Mutating a minibinder against a Bacillaceae cupin

The surface covered by the binder consisted mostly of beta strands, together with loops and a little helix, and it mixed nonpolar and charged side chains. It belonged to the target, a cupin from Bacillaceae.

Target sequence: MEILLPTKGYPKRSIEEMESNWIVRQKQLTSQNGQPVRSFTLIGDTTGQFPGAEGFITDPHDFQLSKYCLAANAKTDFQKHDYVTALFSISGKWRVYWGNEFNEIDGELELDQWDLISIPEGVWYGYENIDCKEGWMFKIKENHEIEPK

Starting sequence of the 69-residue minibinder: DDRSRRLVERIFPVAERAARRATGNPDERFRLIHLRGRVPPSSSPASDVDEEELERLLLADLAREPAAR

Structure prediction before any mutation:
Amino acid sequence: MEILLPTKGYPKRSIEEMESNWIVRQKQLTSQNGQPVRSFTLIGDTTGQFPGAEGFITDPHDFQLSKYCLAANAKTDFQKHDYVTALFSISGKWRVYWGNEFNEIDGELELDQWDLISIPEGVWYGYENIDCKEGWMFKIKENHEIEPK
Amino acid sequence: DDRSRRLVERIFPVAERAARRATGNPDERFRLIHLRGRVPPSSSPASDVDEEELERLLLADLAREPAAR
Repeated sequence: MEILLPTKGYPKRSIEEMESNWIVRQKQLTSQNGQPVRSFTLIGDTTGQFPGAEGFITDPHDFQLSKYCLAANAKTDFQKHDYVTALFSISGKWRVYWGNEFNEIDGELELDQWDLISIPEGVWYGYENIDCKEGWMFKIKENHEIEPK
Repeated sequence: DDRSRRLVERIFPVAERAARRATGNPDERFRLIHLRGRVPPSSSPASDVDEEELERLLLADLAREPAAR
């Protein structure tokens, strides 16, 4: 006999359920320089601030959480957003670079495992997996439509 | 009213705790890098419900055996 104990007011999601959603909801993408990228949104914004970001957990949060896997040497487009972004390195070695609207690089640094970098809104930036193997990171994005309590 | 600081102050302690639990290594080294400034002192609480869910999801994902994917 199996006894299920519900968690009151808490999403009823298990590791097994999350793994199934990872496989089904994983997106296959291509980086700016043609390398494979995979992404999976764990907490997604369904309100339209992040179009196409259908997530495993769609209840409103004041942030979005996604997991990214970039192939060796994959490089993102230079990008700027009207929201704060945090990158949390799980594995791999990352070159993060930032600059201005004229594609002029003001600075760069390397991220190692467990490094977290915060990127303010309005900053042009990009990042690259400079390791010889695929790297993993979490990306956390501020959600403007839901203010922190 | 620095929204970047508020987001970072909420998530960095959660990420650090999740990583320490997943690896079982209390000596893991973490760096917080705040673009355009020095890291302010961490100060504290965001909503308990959102933080617990974030920590749980990070821990569950970090604890998974990568070869089982």

Every structure described here, and every gain, loss or lack of change in binding, was estimated by computation rather than measured. Each trial altered the current lead, meaning the best binder up to that point. At first this was the starting design, which could not be placed reliably on the target.

1. The variant carrying Ala15Gly, Leu57Met, Leu58Thr and Leu62Glu lost predicted binding strength against the current lead. Neither design had a dependable pose, so contacts could not explain the loss. Glycine in the binder's first helix and threonine in its second may have made those helices less stable, but no mutation was isolated. All four were dropped.

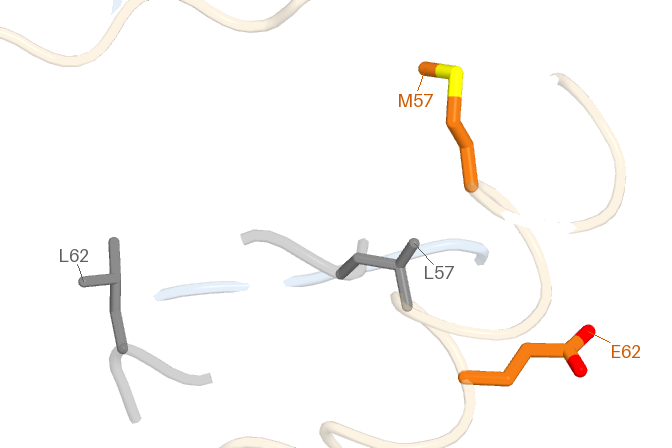
Leu57Met and Leu62Glu, with the old binder laid onto the new pose, old side chains gray and new ones orange; target residues, otherwise blue, were too distant to draw. The close-ups each come from a single predicted structure, whose polar contacts are dashed; the description keeps to bonds found in a majority of the models.

2. With the current lead as the baseline, Leu54Asp, Arg56Leu, Leu58Ile and Arg64His together lowered predicted affinity. The binder's placement remained uncertain, leaving no contacts to compare. Aspartate suits a helix less well than leucine, which was one possible cost among several. The starting design stayed in the lead.

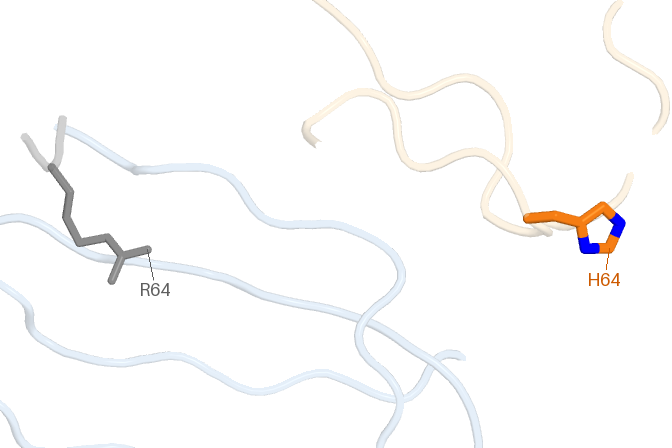
Arg64His, with the old binder laid onto the new pose and no target residue near enough to draw.

3. For the Asp61Ser variant, the computed strength of binding grew. A well-defined pose emerged, in which Ser61, on the binder's second helix, lay against target Phe138 and hydrogen-bonded through its backbone to target Lys67. A small neutral side chain was probably easier to accommodate beside an aromatic ring than a carboxylate, which is costly to remove from water. The mutation was kept.

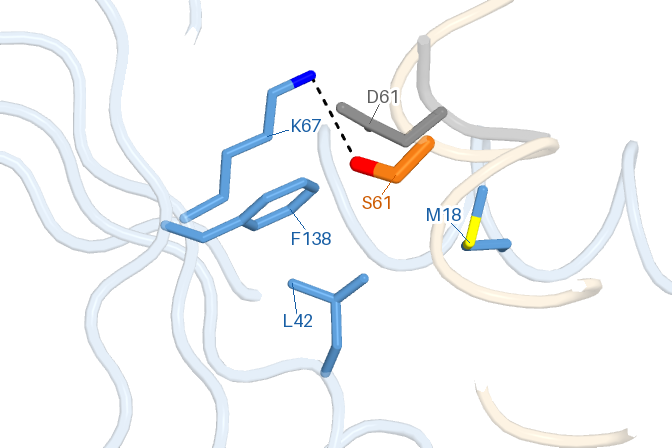
Asp61Ser with target Met18, Leu42, Lys67 and Phe138.

4. The predicted effect of Ala19Val on binding was favorable. On the binder's first helix, alanine had touched target Trp114, whereas valine reached both Trp114 and Phe88. The modest extra bulk seemingly filled space beside these rings, although binder Glu28 lost contact with target Trp114 and binder Leu57 with target Ile57. The valine was carried forward.

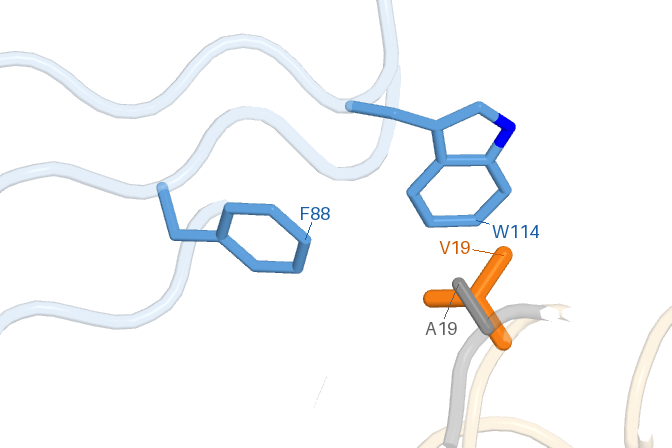
Ala19Val beside target Phe88 and Trp114.

5. Glu65His yielded a binder predicted to be about equivalent to the current lead. In the loop after the binder's second helix, glutamate had rested against target Lys67 and Trp136. Histidine instead met target Ile90 and Trp136, hydrogen-bonding to the latter, while binder Glu28 regained target Trp114. The exchange apparently balanced out, and it was not adopted.

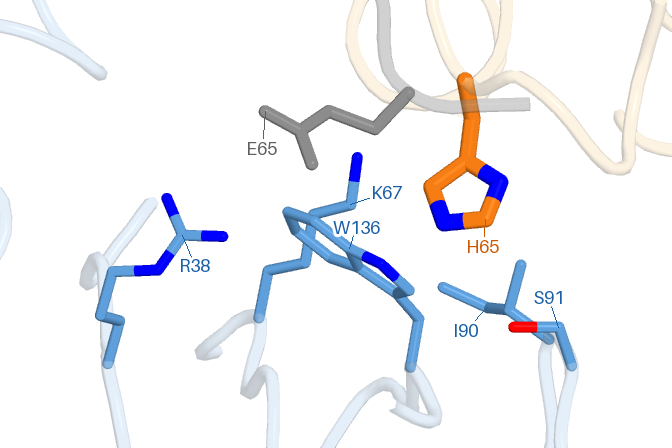
Glu65His with target Lys67, Ile90 and Trp136 among the surrounding residues.

6. The modelled interaction of the Arg10Tyr variant kept roughly the strength of the current lead. Arginine on the binder's first helix had formed a salt bridge with target Asp62, and tyrosine found no lasting partner. The bridge from binder Arg3 to target Glu121 and the hydrogen bond from binder Ser4 to target Ser118 also disappeared. Competition from water may have limited the worth of these polar links. The lead retained arginine.

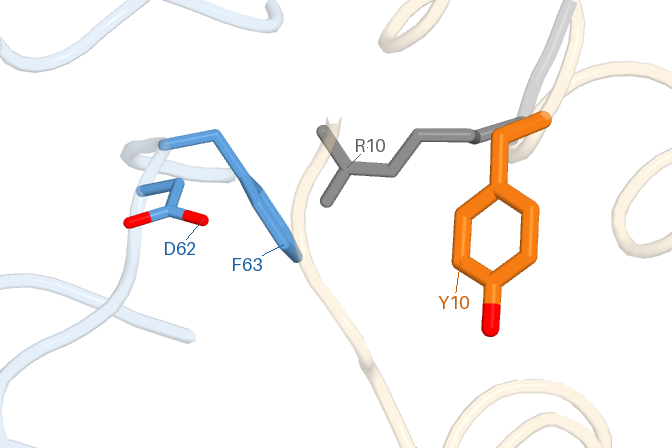
Arg10Tyr with target Asp62 and Phe63.

7. Arg64Gln left predicted affinity near the baseline set by the current lead. This binder loop position gave up target Glu19 but stayed against target Trp22, and binder Glu53 picked up target Lys12. Glutamine could presumably lie along the ring much as arginine had. The mutation was set aside.

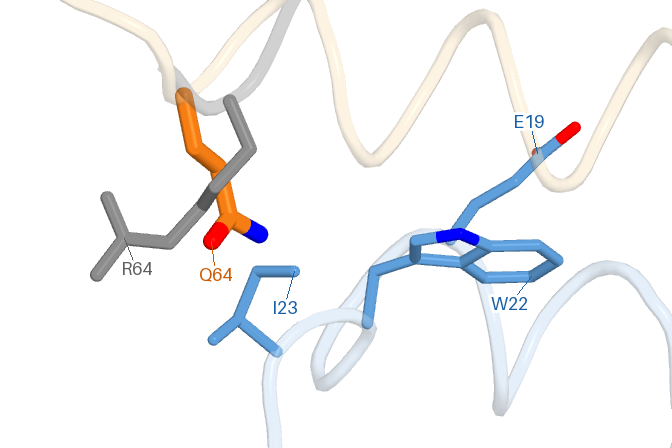
Arg64Gln with target Glu19, Trp22 and Ile23.

8. For the Phe30Arg variant, the expected strength of binding shrank sharply. The phenylalanine, in a binder loop, had nestled against target Phe88 and Trp114, and with arginine the binder no longer had a reliable placement. Putting a charge in place of a ring probably broke up this aromatic cluster. Phenylalanine stayed.

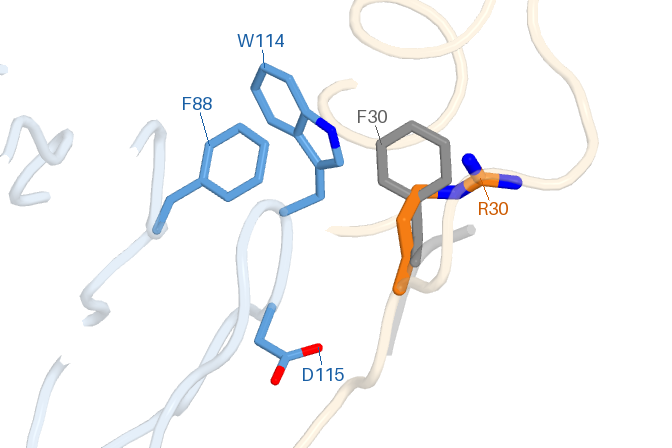
Phe30Arg with target Phe88, Trp114 and Asp115.

9. The effect of Ser47Pro on computed binding was strongly favorable. Serine, in the loop before the binder's second helix, had made no persistent contact, but proline sat against target Asp62, Val84 and Glu142. The pose shifted, bringing binder Arg3, Ser4 and Val8 against target Val84, Ser118 and Ala86, respectively. Meanwhile binder Ser4 lost its hydrogen bond, Arg10 its salt bridge and Leu7 its contact with target Phe63. The proline ring plausibly supplied nonpolar surface while stiffening the loop. This variant became the current lead.

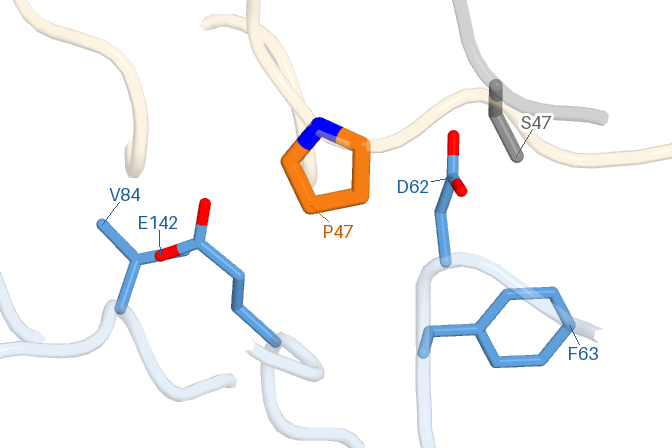
Ser47Pro with target Asp62, Phe63, Val84 and Glu142, the old binder laid onto the new pose.

10. Arg5Thr gave a binder predicted to match the current lead. On the first helix, arginine had only grazed target Ser118, and threonine had no regular partner, so little seemed to be at stake. Binder Arg3, Ser4 and Val8 lost their recently gained packing, perhaps offset by binder Leu7 meeting target Glu142 and binder Leu54 meeting target Phe63. The lead was unchanged.

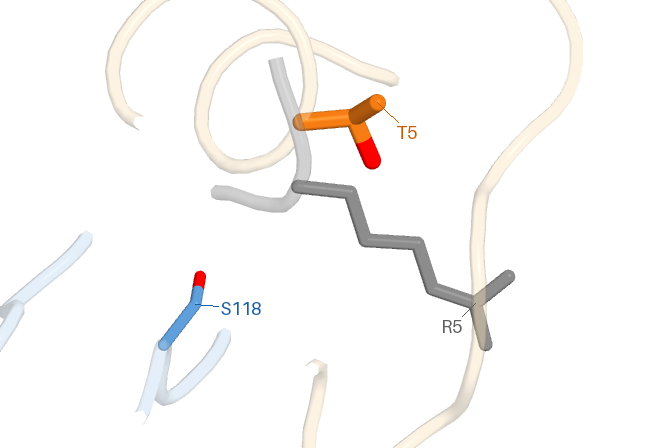
Arg5Thr near target Ser118.

11. The modelled interaction of the Leu59Val variant lost strength against the current lead. Neither residue at this second-helix position engaged the target consistently. The pose moved, with the same gains and losses elsewhere as in trial 10, so contacts did not explain the decline. Valine's lower tendency to form a helix was a possible cause, and leucine was retained.

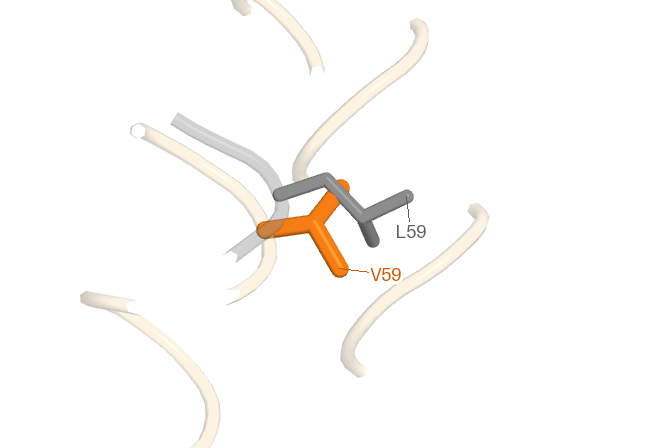
Leu59Val, with no target residue close enough to draw.

12. Relative to the current lead, Leu58Met lowered predicted affinity. Both side chains reached from the second helix to target Leu65 and Phe138. As the binder shifted, its Arg3, Ser4 and Val8 lost the packing gained in trial 9, its Arg3 and Leu7 settled against target Glu142, and its Ala60 met target Ile15. Branched leucine may have fitted the nonpolar patch better than flexible methionine. The mutation was discarded.

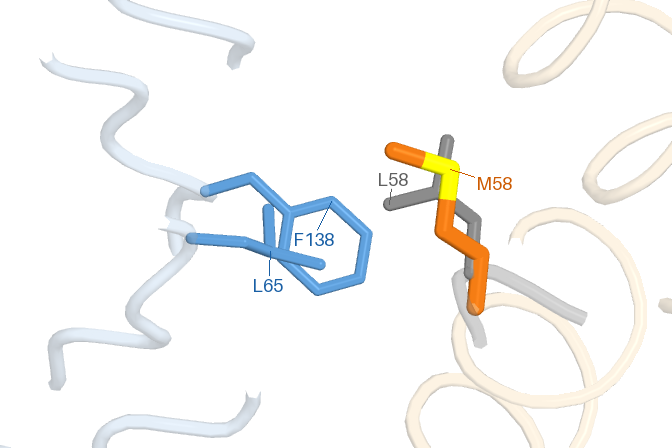
Leu58Met with target Leu65 and Phe138.

13. For the Asp48Tyr variant, the computed strength of binding persisted. This binder loop residue still hydrogen-bonded through its backbone to target Asp62, and it added a backbone-to-backbone bond there and packing against target His61. The pose shifted, trading the first-helix packing from trial 9 for contacts with target Phe63 and Glu142. An attachment through the backbone might explain the tolerance for such a different side chain. The lead stayed as it was.

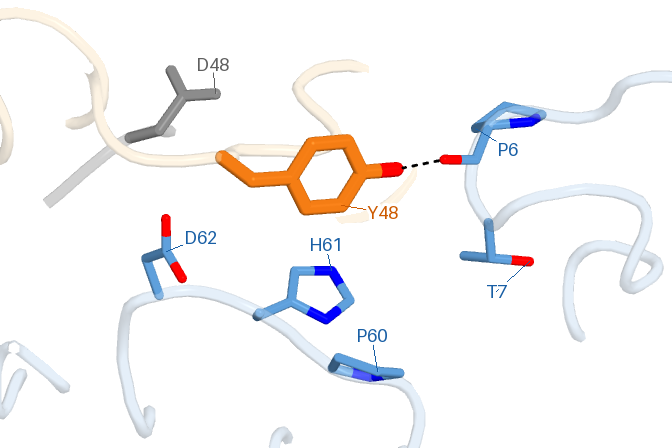
Asp48Tyr with nearby target residues including Pro60, His61 and Asp62.

14. The predicted effect of Ala68Tyr on binding was neutral. Near the binder's C terminus, alanine had just brushed target Lys67, whereas tyrosine lay against target Ile90 and Trp114. The first-helix packing from trial 9 was again lost. Ordering a loose chain end may have cost as much as the ring gained, and the mutation was not kept.

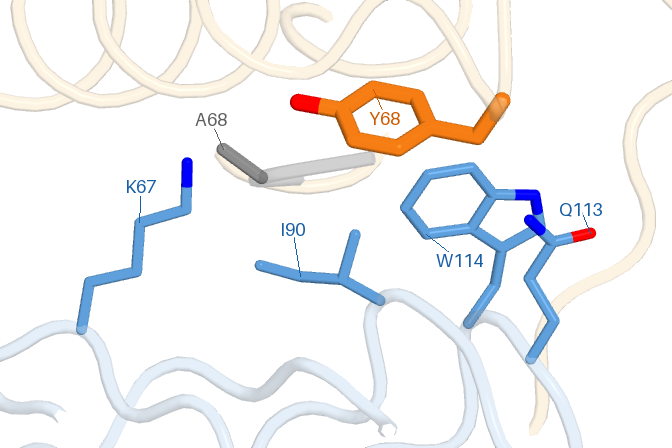
Ala68Tyr with target Lys67, Ile90, Gln113 and Trp114, the old binder laid onto the new pose.

15. Val19Phe yielded a binder predicted to be much looser. Phenylalanine kept valine's partners, target Phe88 and Trp114, and also reached Phe138. The pose changed, however: binder Thr23 gained target Trp114, while binder Ser4, Ile11 and Pro47 parted from target Ser118, Leu116 and Val84, respectively. The ring was probably too large for the space and displaced the first helix. Valine remained.

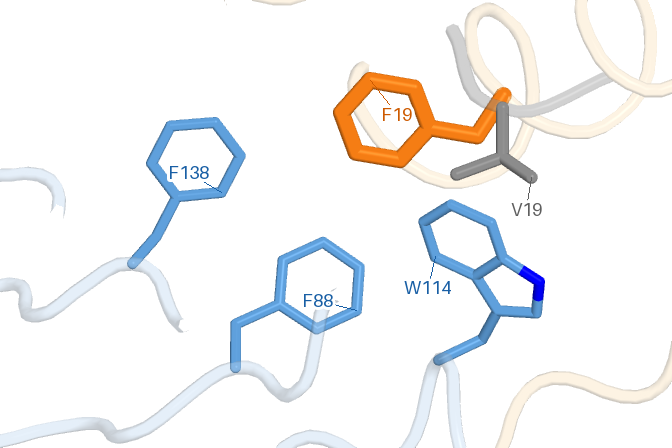
Val19Phe with target Phe88, Trp114 and Phe138.

16. The variant combining Asp2Val, Arg5Gln, Val19Ser and Arg36Leu kept about the predicted strength of the current lead. Binder positions 2 and 5 lost glancing contacts with target Pro120 and Ser118, and binder Ser19 held target Trp114 but not Phe88. In a binder loop, Leu36 leaned on target Trp98 and Val123, where arginine had only skimmed the tryptophan. The shifted pose broke the salt bridges of binder Arg3 and added packing by binder Leu7 and Thr23. These gains may have offset the losses, but the effects could not be separated. None of the mutations was adopted.

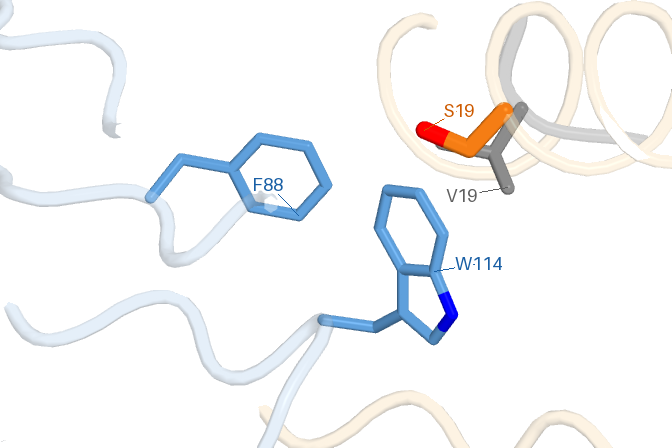
Val19Ser with target Phe88 and Trp114.

17. Against the current lead, Arg3Glu, Val19Tyr, Asp48His and Ala68Val together greatly lowered predicted affinity. No trustworthy pose remained. Binder Arg3 had formed salt bridges with target Glu121 and Glu142, so glutamate might have been repelled, and tyrosine at position 19 might have crowded target Phe88 and Trp114. The replaced Asp48 and Ala68 had offered only a backbone hydrogen bond and a faint contact. No single mutation could be blamed, and all were dropped.

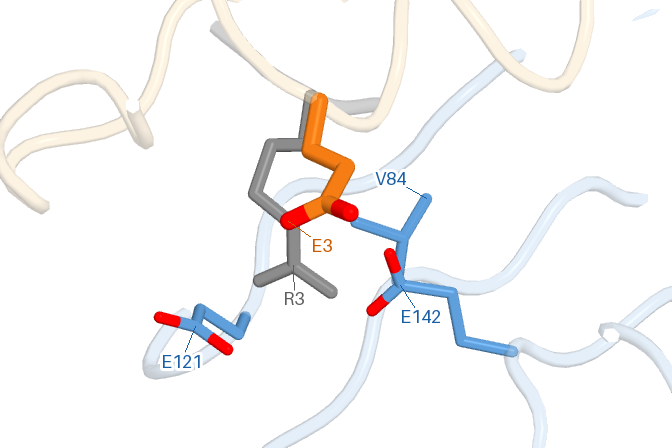
Arg3Glu with target Val84, Glu121 and Glu142.

18. For the variant with Leu7Tyr, Ser44Arg, Asp48Tyr and Glu65His, the computed strength of binding grew. On the binder's first helix, Leu7 had made only marginal contacts, whereas Tyr7 lay against target Val84 and Glu142 and hydrogen-bonded to the latter's backbone. Binder Arg44, replacing an unengaged loop serine, formed salt bridges with target Asp82 and Glu121 and a hydrogen bond with target His144. Binder Tyr48 spread over target Asp62, Ile146, Glu147 and Pro148, bonding to the Ile146 backbone. Binder His65 met target Lys67, Ile90 and Trp136, where the lead's glutamate had no stable contact. In the shifted pose, binder Asp50 took over the backbone bond to target Asp62 and paired with target Lys149, while binder Leu35 lost a backbone bond to target Ser118. Asp48Tyr alone had been neutral, as had Glu65His on an earlier lead, so the gain could be credited only to the combination. All four were carried forward.

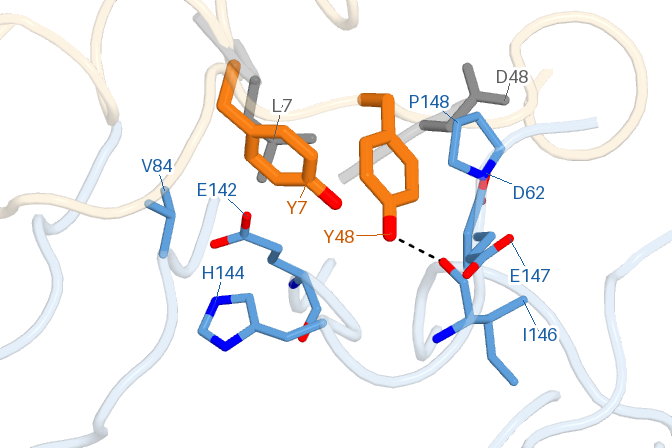
Asp48Tyr and Leu7Tyr with target Asp62, Val84, Glu142, His144, Ile146, Glu147 and Pro148.

19. The effect of Leu57Val on predicted binding was neutral. From the binder's second helix, leucine had touched target Ile43, Ile57, Phe63 and Leu65. Valine kept target Ile43 and Leu65 and exchanged the others for Ile15 and Leu42, while binder Arg64 gained target Glu16. This broad nonpolar patch apparently accommodated either shape. Leucine was retained.

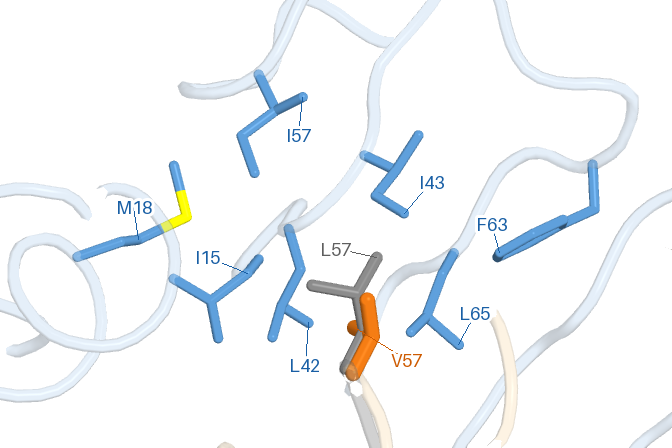
Leu57Val with target Ile15, Met18, Leu42, Ile43, Ile57, Phe63 and Leu65.

The best design overall came from trial 18 and was predicted to bind far better than the start. It carried Leu7Tyr, Ala19Val, Ser44Arg, Ser47Pro, Asp48Tyr, Asp61Ser and Glu65His.

Final sequence: DDRSRRYVERIFPVAERAVRRATGNPDERFRLIHLRGRVPPSSRPAPYVDEEELERLLLASLARHPAAR

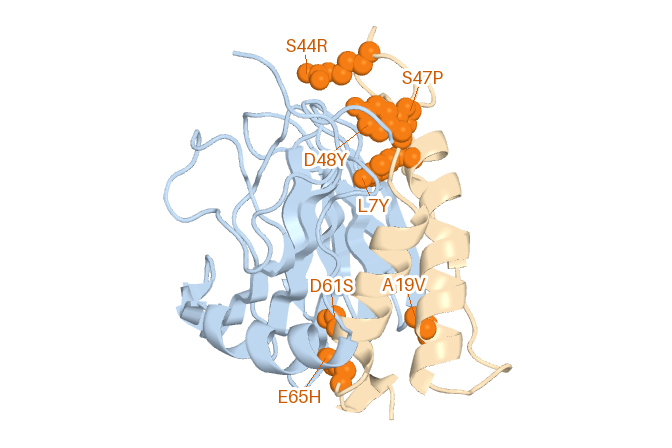
The whole final complex, with the target pale blue, the binder pale orange and the side chains that differ from the start as orange spheres.

For this target, the predictions favored well-sized nonpolar side chains over the strands. Target Phe88 and Trp114 were best served by an aromatic ring at binder position 30 and a compact valine at 19. Beside target Phe138, the preference was for leucine at binder position 58 and a small, uncharged residue at 61, while position 57 accepted leucine or valine. In the final model, binder Ile11 and Phe12 also covered target Leu116, whose backbone paired with binder Arg31 and Ile33, although these positions were never varied.

Along the target's acidic loops, the predictions strongly favored proline at binder position 47, even though its direct contacts did not persist in the final model. Tyrosines at binder positions 7 and 48 and arginine at 44 were favored as a group with histidine at 65, and binder Arg3 supplied further complementary charge.

The changes to avoid, by the same predictions, were a bulky ring at binder position 19, arginine at 30, methionine at 58, valine at 59 and aspartate at 61. Extra contacts alone often brought no predicted gain, so each side chain had to be judged by how the whole binder fitted around it.